The surface this binder covers is made of two helical stretches and the loop between them, where greasy side chains lie among lysines and other polar groups. It belongs to a DUF2513 domain-containing protein from Bacillota.

Target: MKIIRLNNDCVRDLLLAIEENVGLKEYMSIDSLQLKSYSQDDLQYTALKLEEAGYINAKVSKYLDGSMDIYIFSLTWNGHKFLDNIRDNNVWSKTKGIVSKFASVSLDVLEKVAAQVITNMISQQIGQ

Starting design, a four-helix minibinder: DEAIEVFRGFSAEDLRELFKEMIAKAFSDEEIEAMFEEFVKNNGGSLSDEDIKEFFISLFKKYEEKKEEEEQ

In silico complex, binder last:
């Protein structure tokens, strides 16, 4: 039995791929995004959690053999805001350093850590 | 220490959510209860939101110490 947990780099890479590849009034299969660094289980789990959290619009088709297809339509407004916080490599590196101290964190927590990292970086710059 | 500064920006509820799995894996319910009771006594029996945050941060520090000992 495999234990599936949120892969934080998969979260960021999937959001970036959706922004880059899914045009207005279009949709793509998650497999068409060509994220070969991640297992299908990681990609599908990540997309399901992003949709559940309200960061992307997606549809799931489940089949009798237990497989599923996921079709991605867009980033939501909250998805864009989340991605904007984590796309910066300095913010992302610091965010990962913090959340890696735990086995797994929810997307809500990941977003809150990233937002707080940004706030602290701004405070340091102002204090100079 | 950078992580501690980030944690100080969270509410007590957000820290509870962040730390709950770490705490459950690292400490038994009995250990958590004992640490909490000691913390309450050291704070004069009254707990503000800030006190609760400091309790969770103290648990994180103990977790880090335990992890470092195991990796030696």
């Amino acid at each position: 039995m495999k234990i599936i947990r949120l892969n934080n780099d998969c979260v960021r890479d999937l959001l970036l791929a959706i922004e880059e590849n899914v045009g207005l009034k279009e949709y793509m299969s998650i497999d068409s995004l060509q994220l070969k660094s991640y297992s299908q289980d990681d990609l599908q789990y990540t997309a399901l959690k992003l949709e559940e959290a309200g960061y992307i619009n997606a549809k799931v088709s489940k089949y009798l053999d237990g497989s599923m297809d996921i079709y991605i339509f867009s980033l939501t407004w909250n998805g864009h805001k989340f991605l904007d916080n984590i796309r910066d490599n300095n913010v992302w590196s610091k965010t990962k350093g913090i959340v890696s101290k735990f086995a797994s964190v929810s997307l809500d927590v990941l977003e809150k850590v990233a937002a707080q990292v940004i706030t602290n970086m701004i405070s340091q710059q102002i204090g100079q | 220490d950078e992580a501690i500064e980030v944690f100080r920006g969270f509410s007590a509820e957000d820290l509870r959510e962040l730390f709950k799995e770490m705490i459950a894996k690292a400490f038994s319910d009995e250990e958590i209860e004992a640490m909490f009771e000691e913390f309450v006594k050291n704070n004069g029996g009254s707990l503000s939101d800030e006190d609760i945050k400091e309790f969770f941060i103290s648990l994180f520090k103990k977790y880090e110490e335990k992890k470092e000992e195991e990796e030696q």

Every structure and every effect on binding described here comes from computation, with no experiment behind it. Residues numbered up to 72 are the binder's, and those from 94 upward are the target's. Each mutant is built on the baseline, the best design so far, and compared with it.

## Mutant 1

V6 packs against I98 and Q116, D14 forms a salt bridge with K112, F19 touches F102, and K25 has no steady partner. Is V6→F/D14→H/F19→V/K25→T predicted to improve on the baseline?

Result: No, it is a step backward, and the starting design stays. The mutant cannot be placed reliably on the target, so no contacts are available to explain the loss.

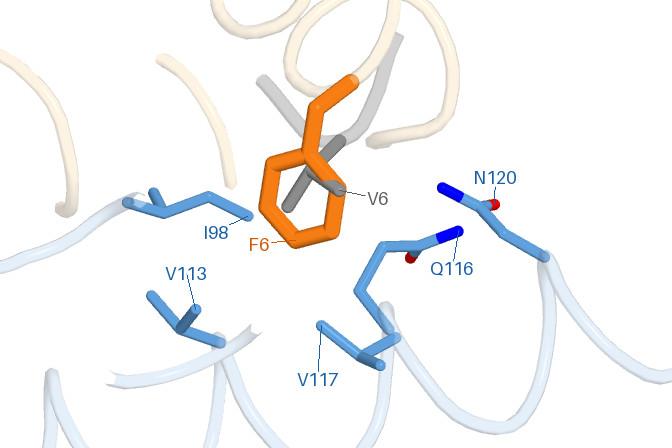
V6→F near I98, Q116 and V117, with the old side chain gray, the new one orange and target residues blue. Throughout, dashed lines are the polar contacts of just the one model drawn; only those that persist from model to model count as bonds in the text.

## Mutant 2

V6 and F7 share I98, while F7, L18 and F60 gather around the target's F102. Following V6→I/F7→M/L18→V/F60→I, how does predicted binding compare?

Result: It is far worse, with no dependable binding position. Shrinking three side chains around F102 may leave that ring poorly covered.

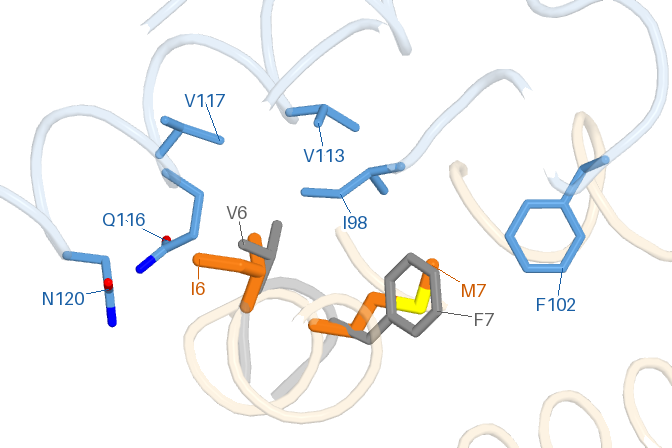
V6→I and F7→M near I98, F102 and Q116.

## Mutant 3

E2 and E64 pair with K94 and K101, while F7 and F60 lie against F102. Judge E2→K/F7→L/F60→Y/E64→R: does predicted binding drop?

Result: Yes, steeply, and the placement is uncertain. Positive charges now replace the partners of two lysines, which could cause repulsion, but the altered rings are suspects too.

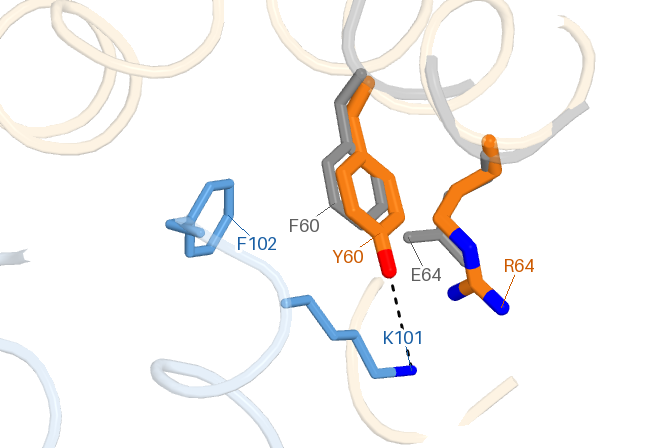
F60→Y and E64→R near K101 and F102.

## Mutant 4

E21 grazes S104, and E64 makes its salt bridge to K101. Is E21→L/E64→M neutral for predicted binding?

Result: No, it is detrimental, and no convincing complex emerges. Both substitutions trade a carboxylate for a greasy chain, which may suit these polar neighbours poorly.

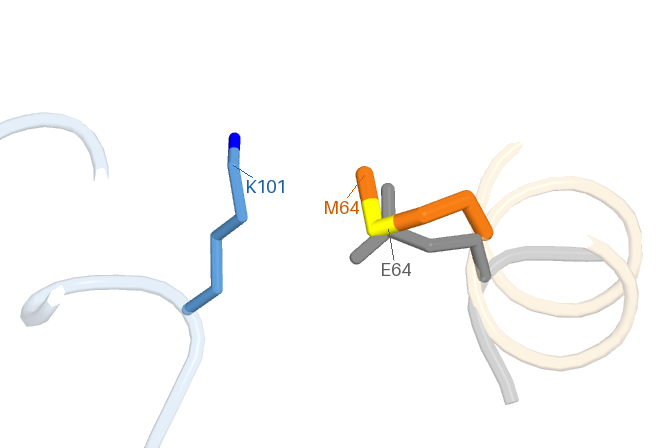
E64→M beside K101.

## Mutant 5

L18 rests on F102 and V109, and F19 on F102. E17 only brushes V109, as Y63 does K101. What net effect is predicted for E17→S/L18→V/F19→L/Y63→Q?

Result: Essentially none, so the baseline stands. S17 hydrogen-bonds to K112 and V18 packs against it, while L19 and Q63 have no steady contact and F7 leaves F102. Gains at the lysine may offset losses at the ring.

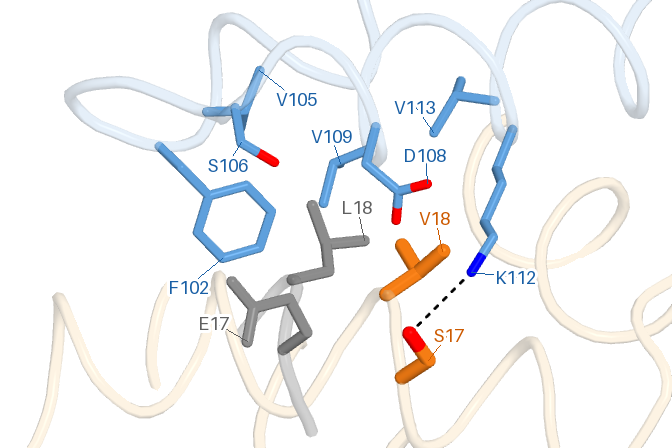
L18→V and E17→S near F102, V109 and K112.

## Mutant 6

V6 touches I98 and Q116, and F10, in the binder's first loop, covers K112, V113 and Q116. R16 and A26 have no regular partners. Is V6→I/F10→M/R16→K/A26→G a predicted improvement?

Result: No, it is roughly equal and is not kept. The longer I6 also reaches V117 and N120, M10 holds V113 and Q116, and E17 meets V109, but the E64 salt bridge disappears. Position 10 apparently does not need a ring.

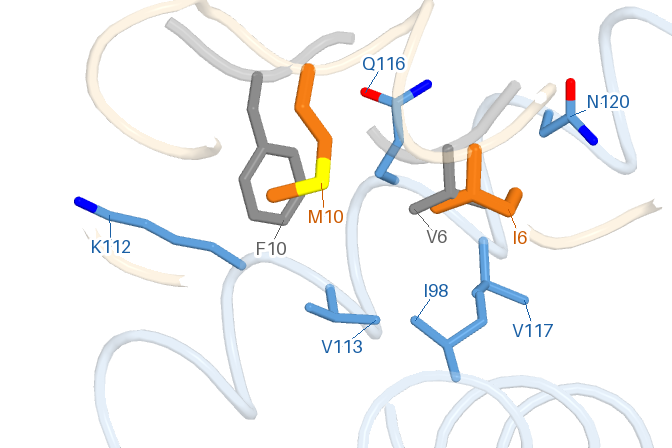
V6→I and F10→M near I98, V113, Q116 and V117.

## Mutant 7

F10 lies across K112, V113 and Q116, L18 and F60 both touch F102, and I23 has no steady contact. How does F10→M/L18→I/I23→V/F60→M compare in predicted binding?

Result: It is worse than the baseline. M10 touches K112 and Q116, V23 skims F102, I18 loses F102 and M60 loses K101. New contacts from A3, Y63 and K67 evidently do not compensate, though no single substitution can be blamed.

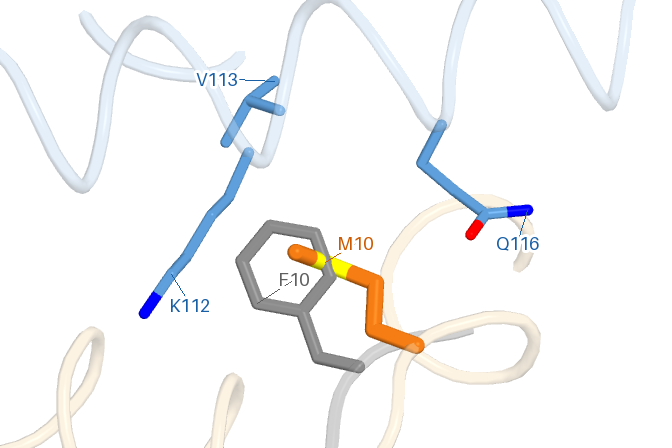
F10→M near K112, V113 and Q116.

## Mutant 8

G9 sits lightly against Q116, D14 pairs with K112, and L18 and M22 meet F102. With G9→F/D14→E/L18→F/M22→I, does predicted binding drop?

Result: Yes, by a large margin, and the binder finds no reliable position. Crowding from two added rings is plausible but unproven.

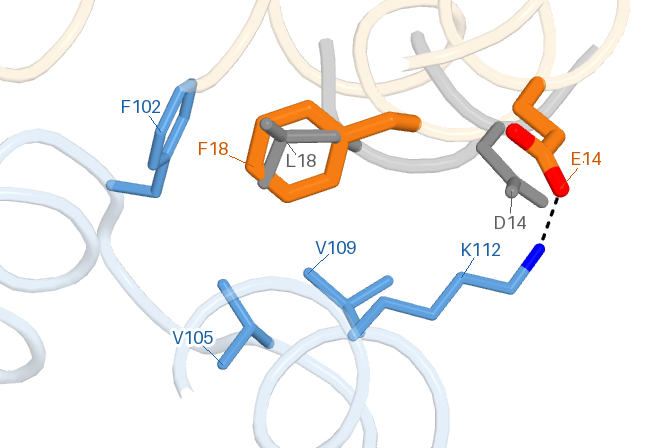
L18→F and D14→E near F102, V109 and K112.

## Mutant 9

F7 spans I98 and F102, and F60 spans K101 and F102. Is F7→I/F60→L predicted to be neutral?

Result: No, it is strongly detrimental, leaving no trustworthy complex. Both positions remain hydrophobic, which suggests that the size or flat shape of at least one ring matters.

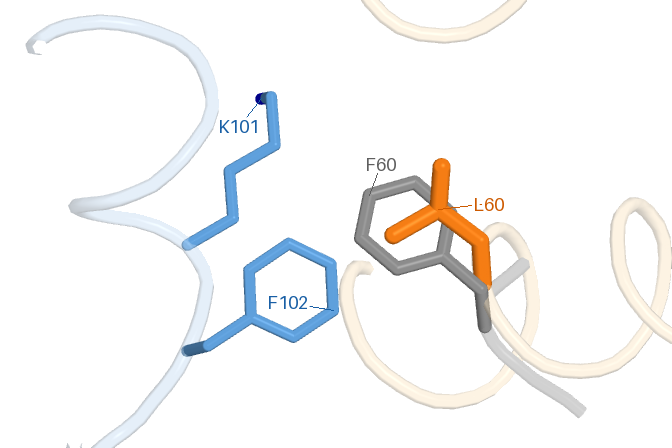
F60→L beside K101 and F102.

## Mutant 10

F10 still covers K112, V113 and Q116, and L18 touches F102 and V109. K25 and E69 lack steady contacts. What is the predicted net effect of F10→M/L18→V/K25→E/E69→A?

Result: A net gain, and this mutant becomes the baseline. M10 packs on K112 and Q116, V18 retains both partners, E25 grazes A103, and A69 stays clear. A3 now reaches I98 and V6 reaches V117, although E17 approaches the like-charged D108. Slimmer side chains may let the helices settle closer, but F10→M and L18→V have each appeared before without a gain.

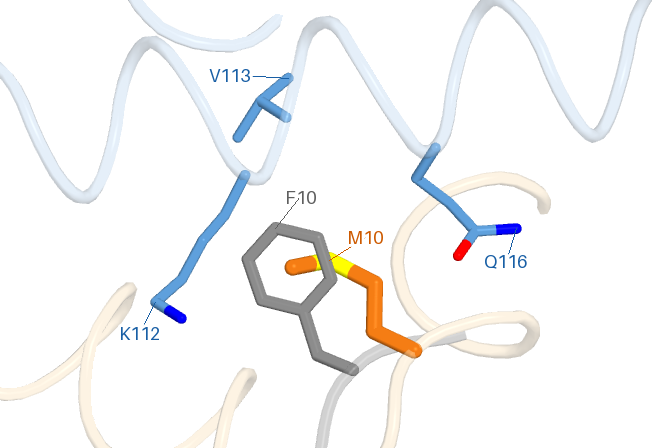
F10→M against K112, V113 and Q116.

## Mutant 11

F19 touches F102, while E71, near the binder's end, has no steady partner. Is F19→M/E71→A predicted to improve on the baseline?

Result: Yes, and both substitutions carry forward. M19 keeps the F102 contact, A71 makes none, and the backbone of G9 gains a hydrogen bond to Q116. Flexible methionine may fit around the ring more easily, though its effect is not isolated.

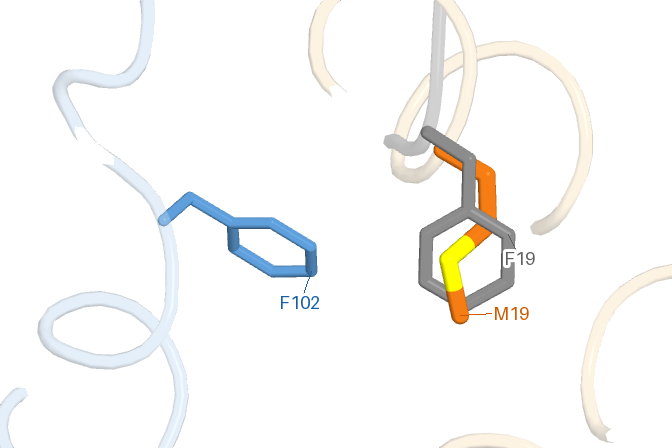
F19→M beside F102.

## Mutant 12

The backbone of E5 hydrogen-bonds to N120, and E17 brushes V109 and K112. V18 contacts F102, V109 and V113, and E64 pairs with K101. Following E5→S/E17→I/V18→I/E64→W, how does predicted binding compare?

Result: It is worse, so the baseline stays. S5 only grazes N120, and I18 keeps V109 alone. I17 and W64 lean on K112 and K101 but cannot pair with their charges. Greasy contact seems a poor exchange for the polar bonds and packing lost.

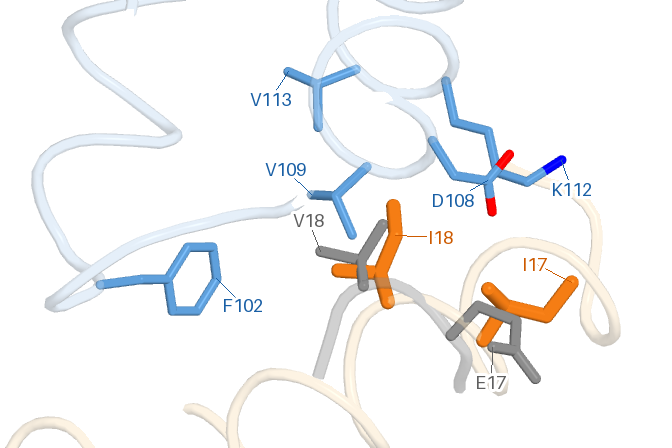
V18→I and E17→I near F102, V109 and K112.

## Mutant 13

A3 nestles against I98 and K101, and F60 against K101 and F102. Judge A3→I/F60→T: does predicted binding drop?

Result: No, it holds about steady, and the baseline is unchanged. I3 keeps both partners and E25 packs on A103, while T60 loses touch and Y63 and E64 lose their polar bonds to K101. The larger I3 may compensate. Since F60 can go here, F7 becomes the likelier culprit in mutant 9.

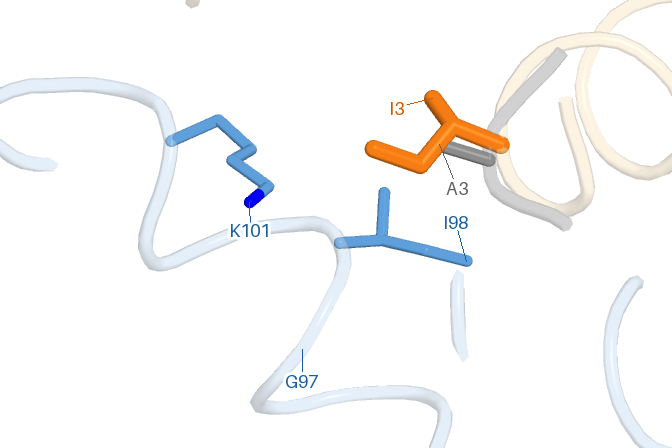
A3→I near G97, I98 and K101.

## Mutant 14

A3 touches I98 and K101, M10 touches K112 and Q116, E25 skims A103, and Y63 hydrogen-bonds to the K101 backbone. Is A3→Y/M10→S/E25→V/Y63→W neutral in the prediction?

Result: No, it is severely detrimental, and the placement is unresolved. Bulk at positions 3 and 63 or lost packing at 10 could each be responsible.

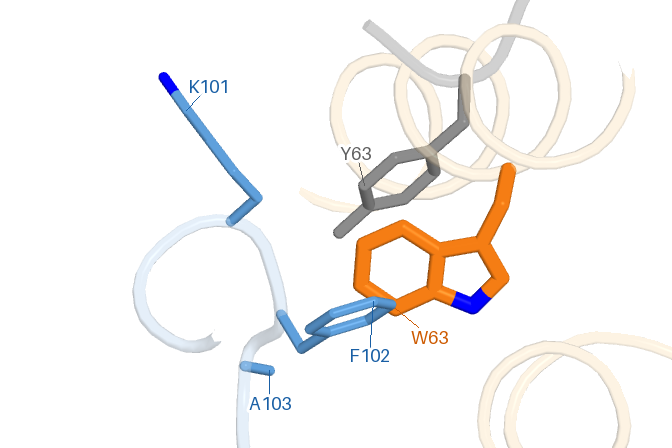
Y63→W near K101, F102 and A103.

## Mutant 15

F7 and M19 both contact F102, and F7 also covers I98. What net effect is expected from F7→M/M19→E?

Result: A large net loss, without a credible complex. A carboxylate beside a hydrophobic ring is probably costly, and this is another steep fall that involves replacing F7.

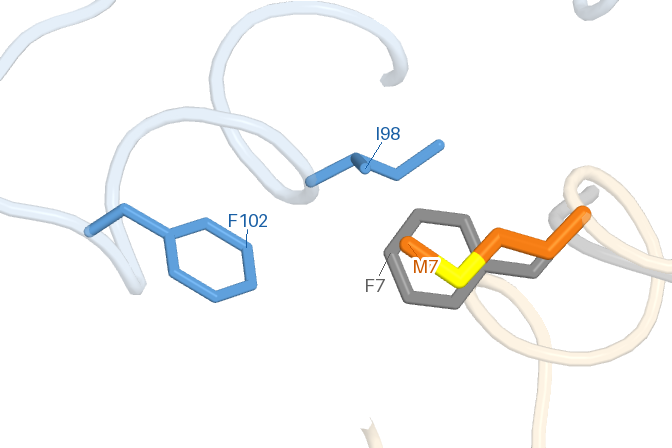
F7→M near I98 and F102.

## Mutant 16

D14 forms its salt bridge with K112, and V18 packs on F102, V109 and V113. E13 and N42 have no steady partners. Is E13→K/D14→N/V18→A/N42→Q a predicted improvement?

Result: Yes, and it becomes the baseline. N14 rests on K112 without a salt bridge, A18 touches just V109, and K13 and Q42 stay clear. E25 packs on A103, while Y63 loses its hydrogen bond. The contacts alone do not explain the gain, but less negative charge near the target's D108 may help.

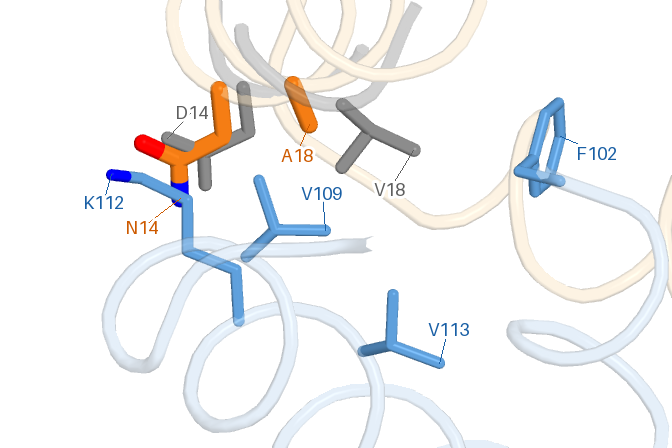
V18→A and D14→N near F102, V109 and K112.

## Mutant 17

N14 lies against K112, and A69 is out of contact. Following N14→D/A69→E, which restores two starting residues, how does predicted binding compare?

Result: It is far worse. D14 regains the K112 salt bridge but sits near D108, while E17 loses its own bridge to K112. A18 gains F102, but A3 leaves I98 and the G9 hydrogen bond breaks. Since E69 makes no steady contact, the likelier cause is the charge at 14, which in this baseline may repel D108 and compete with E17.

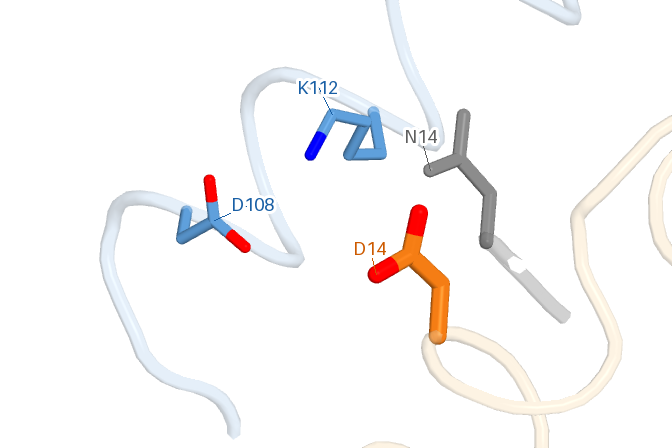
N14→D near D108 and K112.

## Mutant 18

M10 packs on Q116, and M22 reaches F102, V105 and V109. With M10→S/M22→F, does predicted binding drop?

Result: Yes, sharply, and no reliable placement is found. Serine may be too short to cover Q116, as in mutant 14, and a rigid ring may not fit where M22 bends.

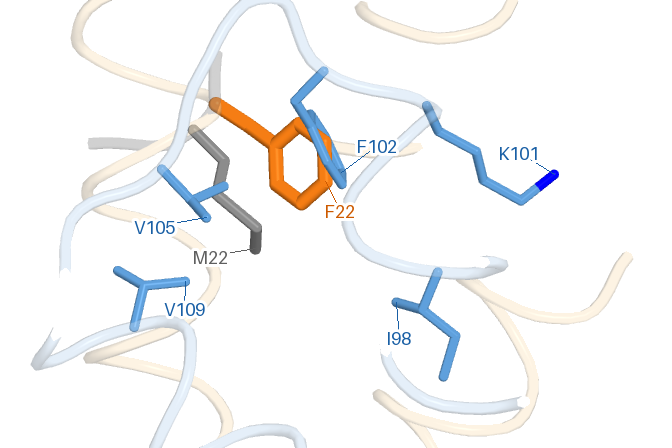
M22→F near F102, V105 and V109, with the mutant laid onto the earlier design's pose.

## Mutant 19

E5 and G9 hydrogen-bond through their backbones to N120 and Q116, respectively. Is E5→Q/G9→M predicted to be neutral?

Result: No, it is strongly detrimental. Q5 only brushes N120 and Q124, and M9 packs on Q116 and N120, with both backbone bonds gone. Y63 regains its hydrogen bond, but F7 and I23 leave F102. A side chain at 9 probably wedges the binder's first helix away from the target.

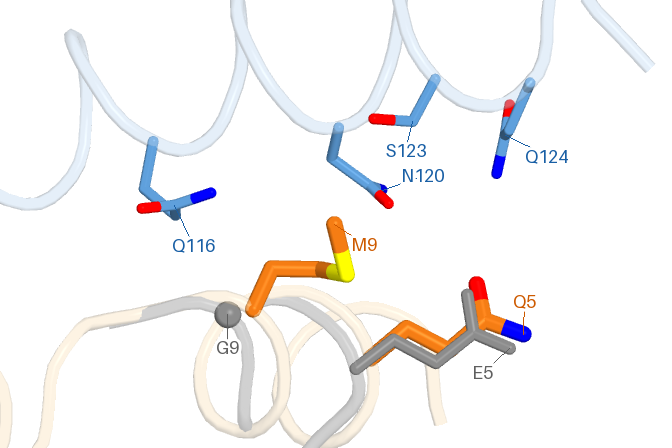
G9→M and E5→Q near Q116, N120 and Q124.

## What this target wants

The best design is mutant 16, which has a confidently modelled interface and is predicted to bind far better than the start. It carries F10→M/E13→K/D14→N/L18→A/F19→M/K25→E/N42→Q/E69→A/E71→A.

Final design: DEAIEVFRGMSAKNLREAMKEMIAEAFSDEEIEAMFEEFVKQNGGSLSDEDIKEFFISLFKKYEEKKEAEAQ

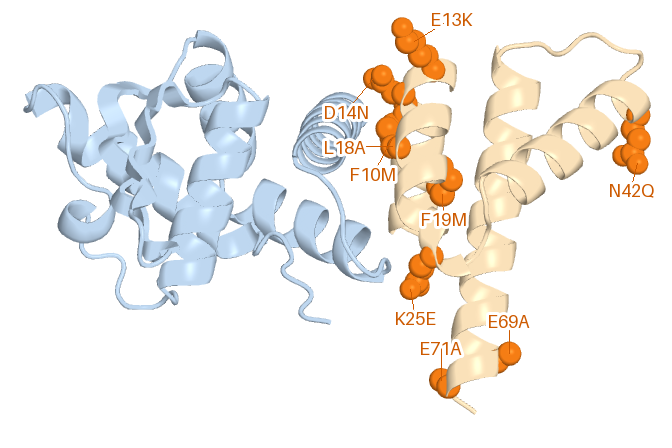
The final complex, with the target pale blue, the binder pale orange and side chains that differ from the start as orange spheres.

The predictions favor a hydrophobic cradle for the target's F102, supplied by F7, M22, I23, F60 and Y63, with A3, V6 and F7 covering I98. Phenylalanine at 7 looks especially worth keeping: every mutant replacing it falls steeply, though none changes it alone. F60 seems more negotiable.

Along the target's later helix, the predictions favor a close approach. Glycine at 9 accompanies the backbone hydrogen bonds to Q116 and N120, methionine at 10 covers Q116, and a small residue at 18 meets V109. Flexible methionines serve at 19 and 22.

At the polar rim they favor neutral asparagine at 14, with glutamates at 17 for K112, at 21 for hydrogen bonds to S106, and at 64 for K101. They argue against bulk at 9, serine at 10, a charge at 19, greasy or positive residues at 64, and further negative charge near D108, even when it brings a salt bridge. Because the substitutions always come in groups, each of these preferences remains an inference.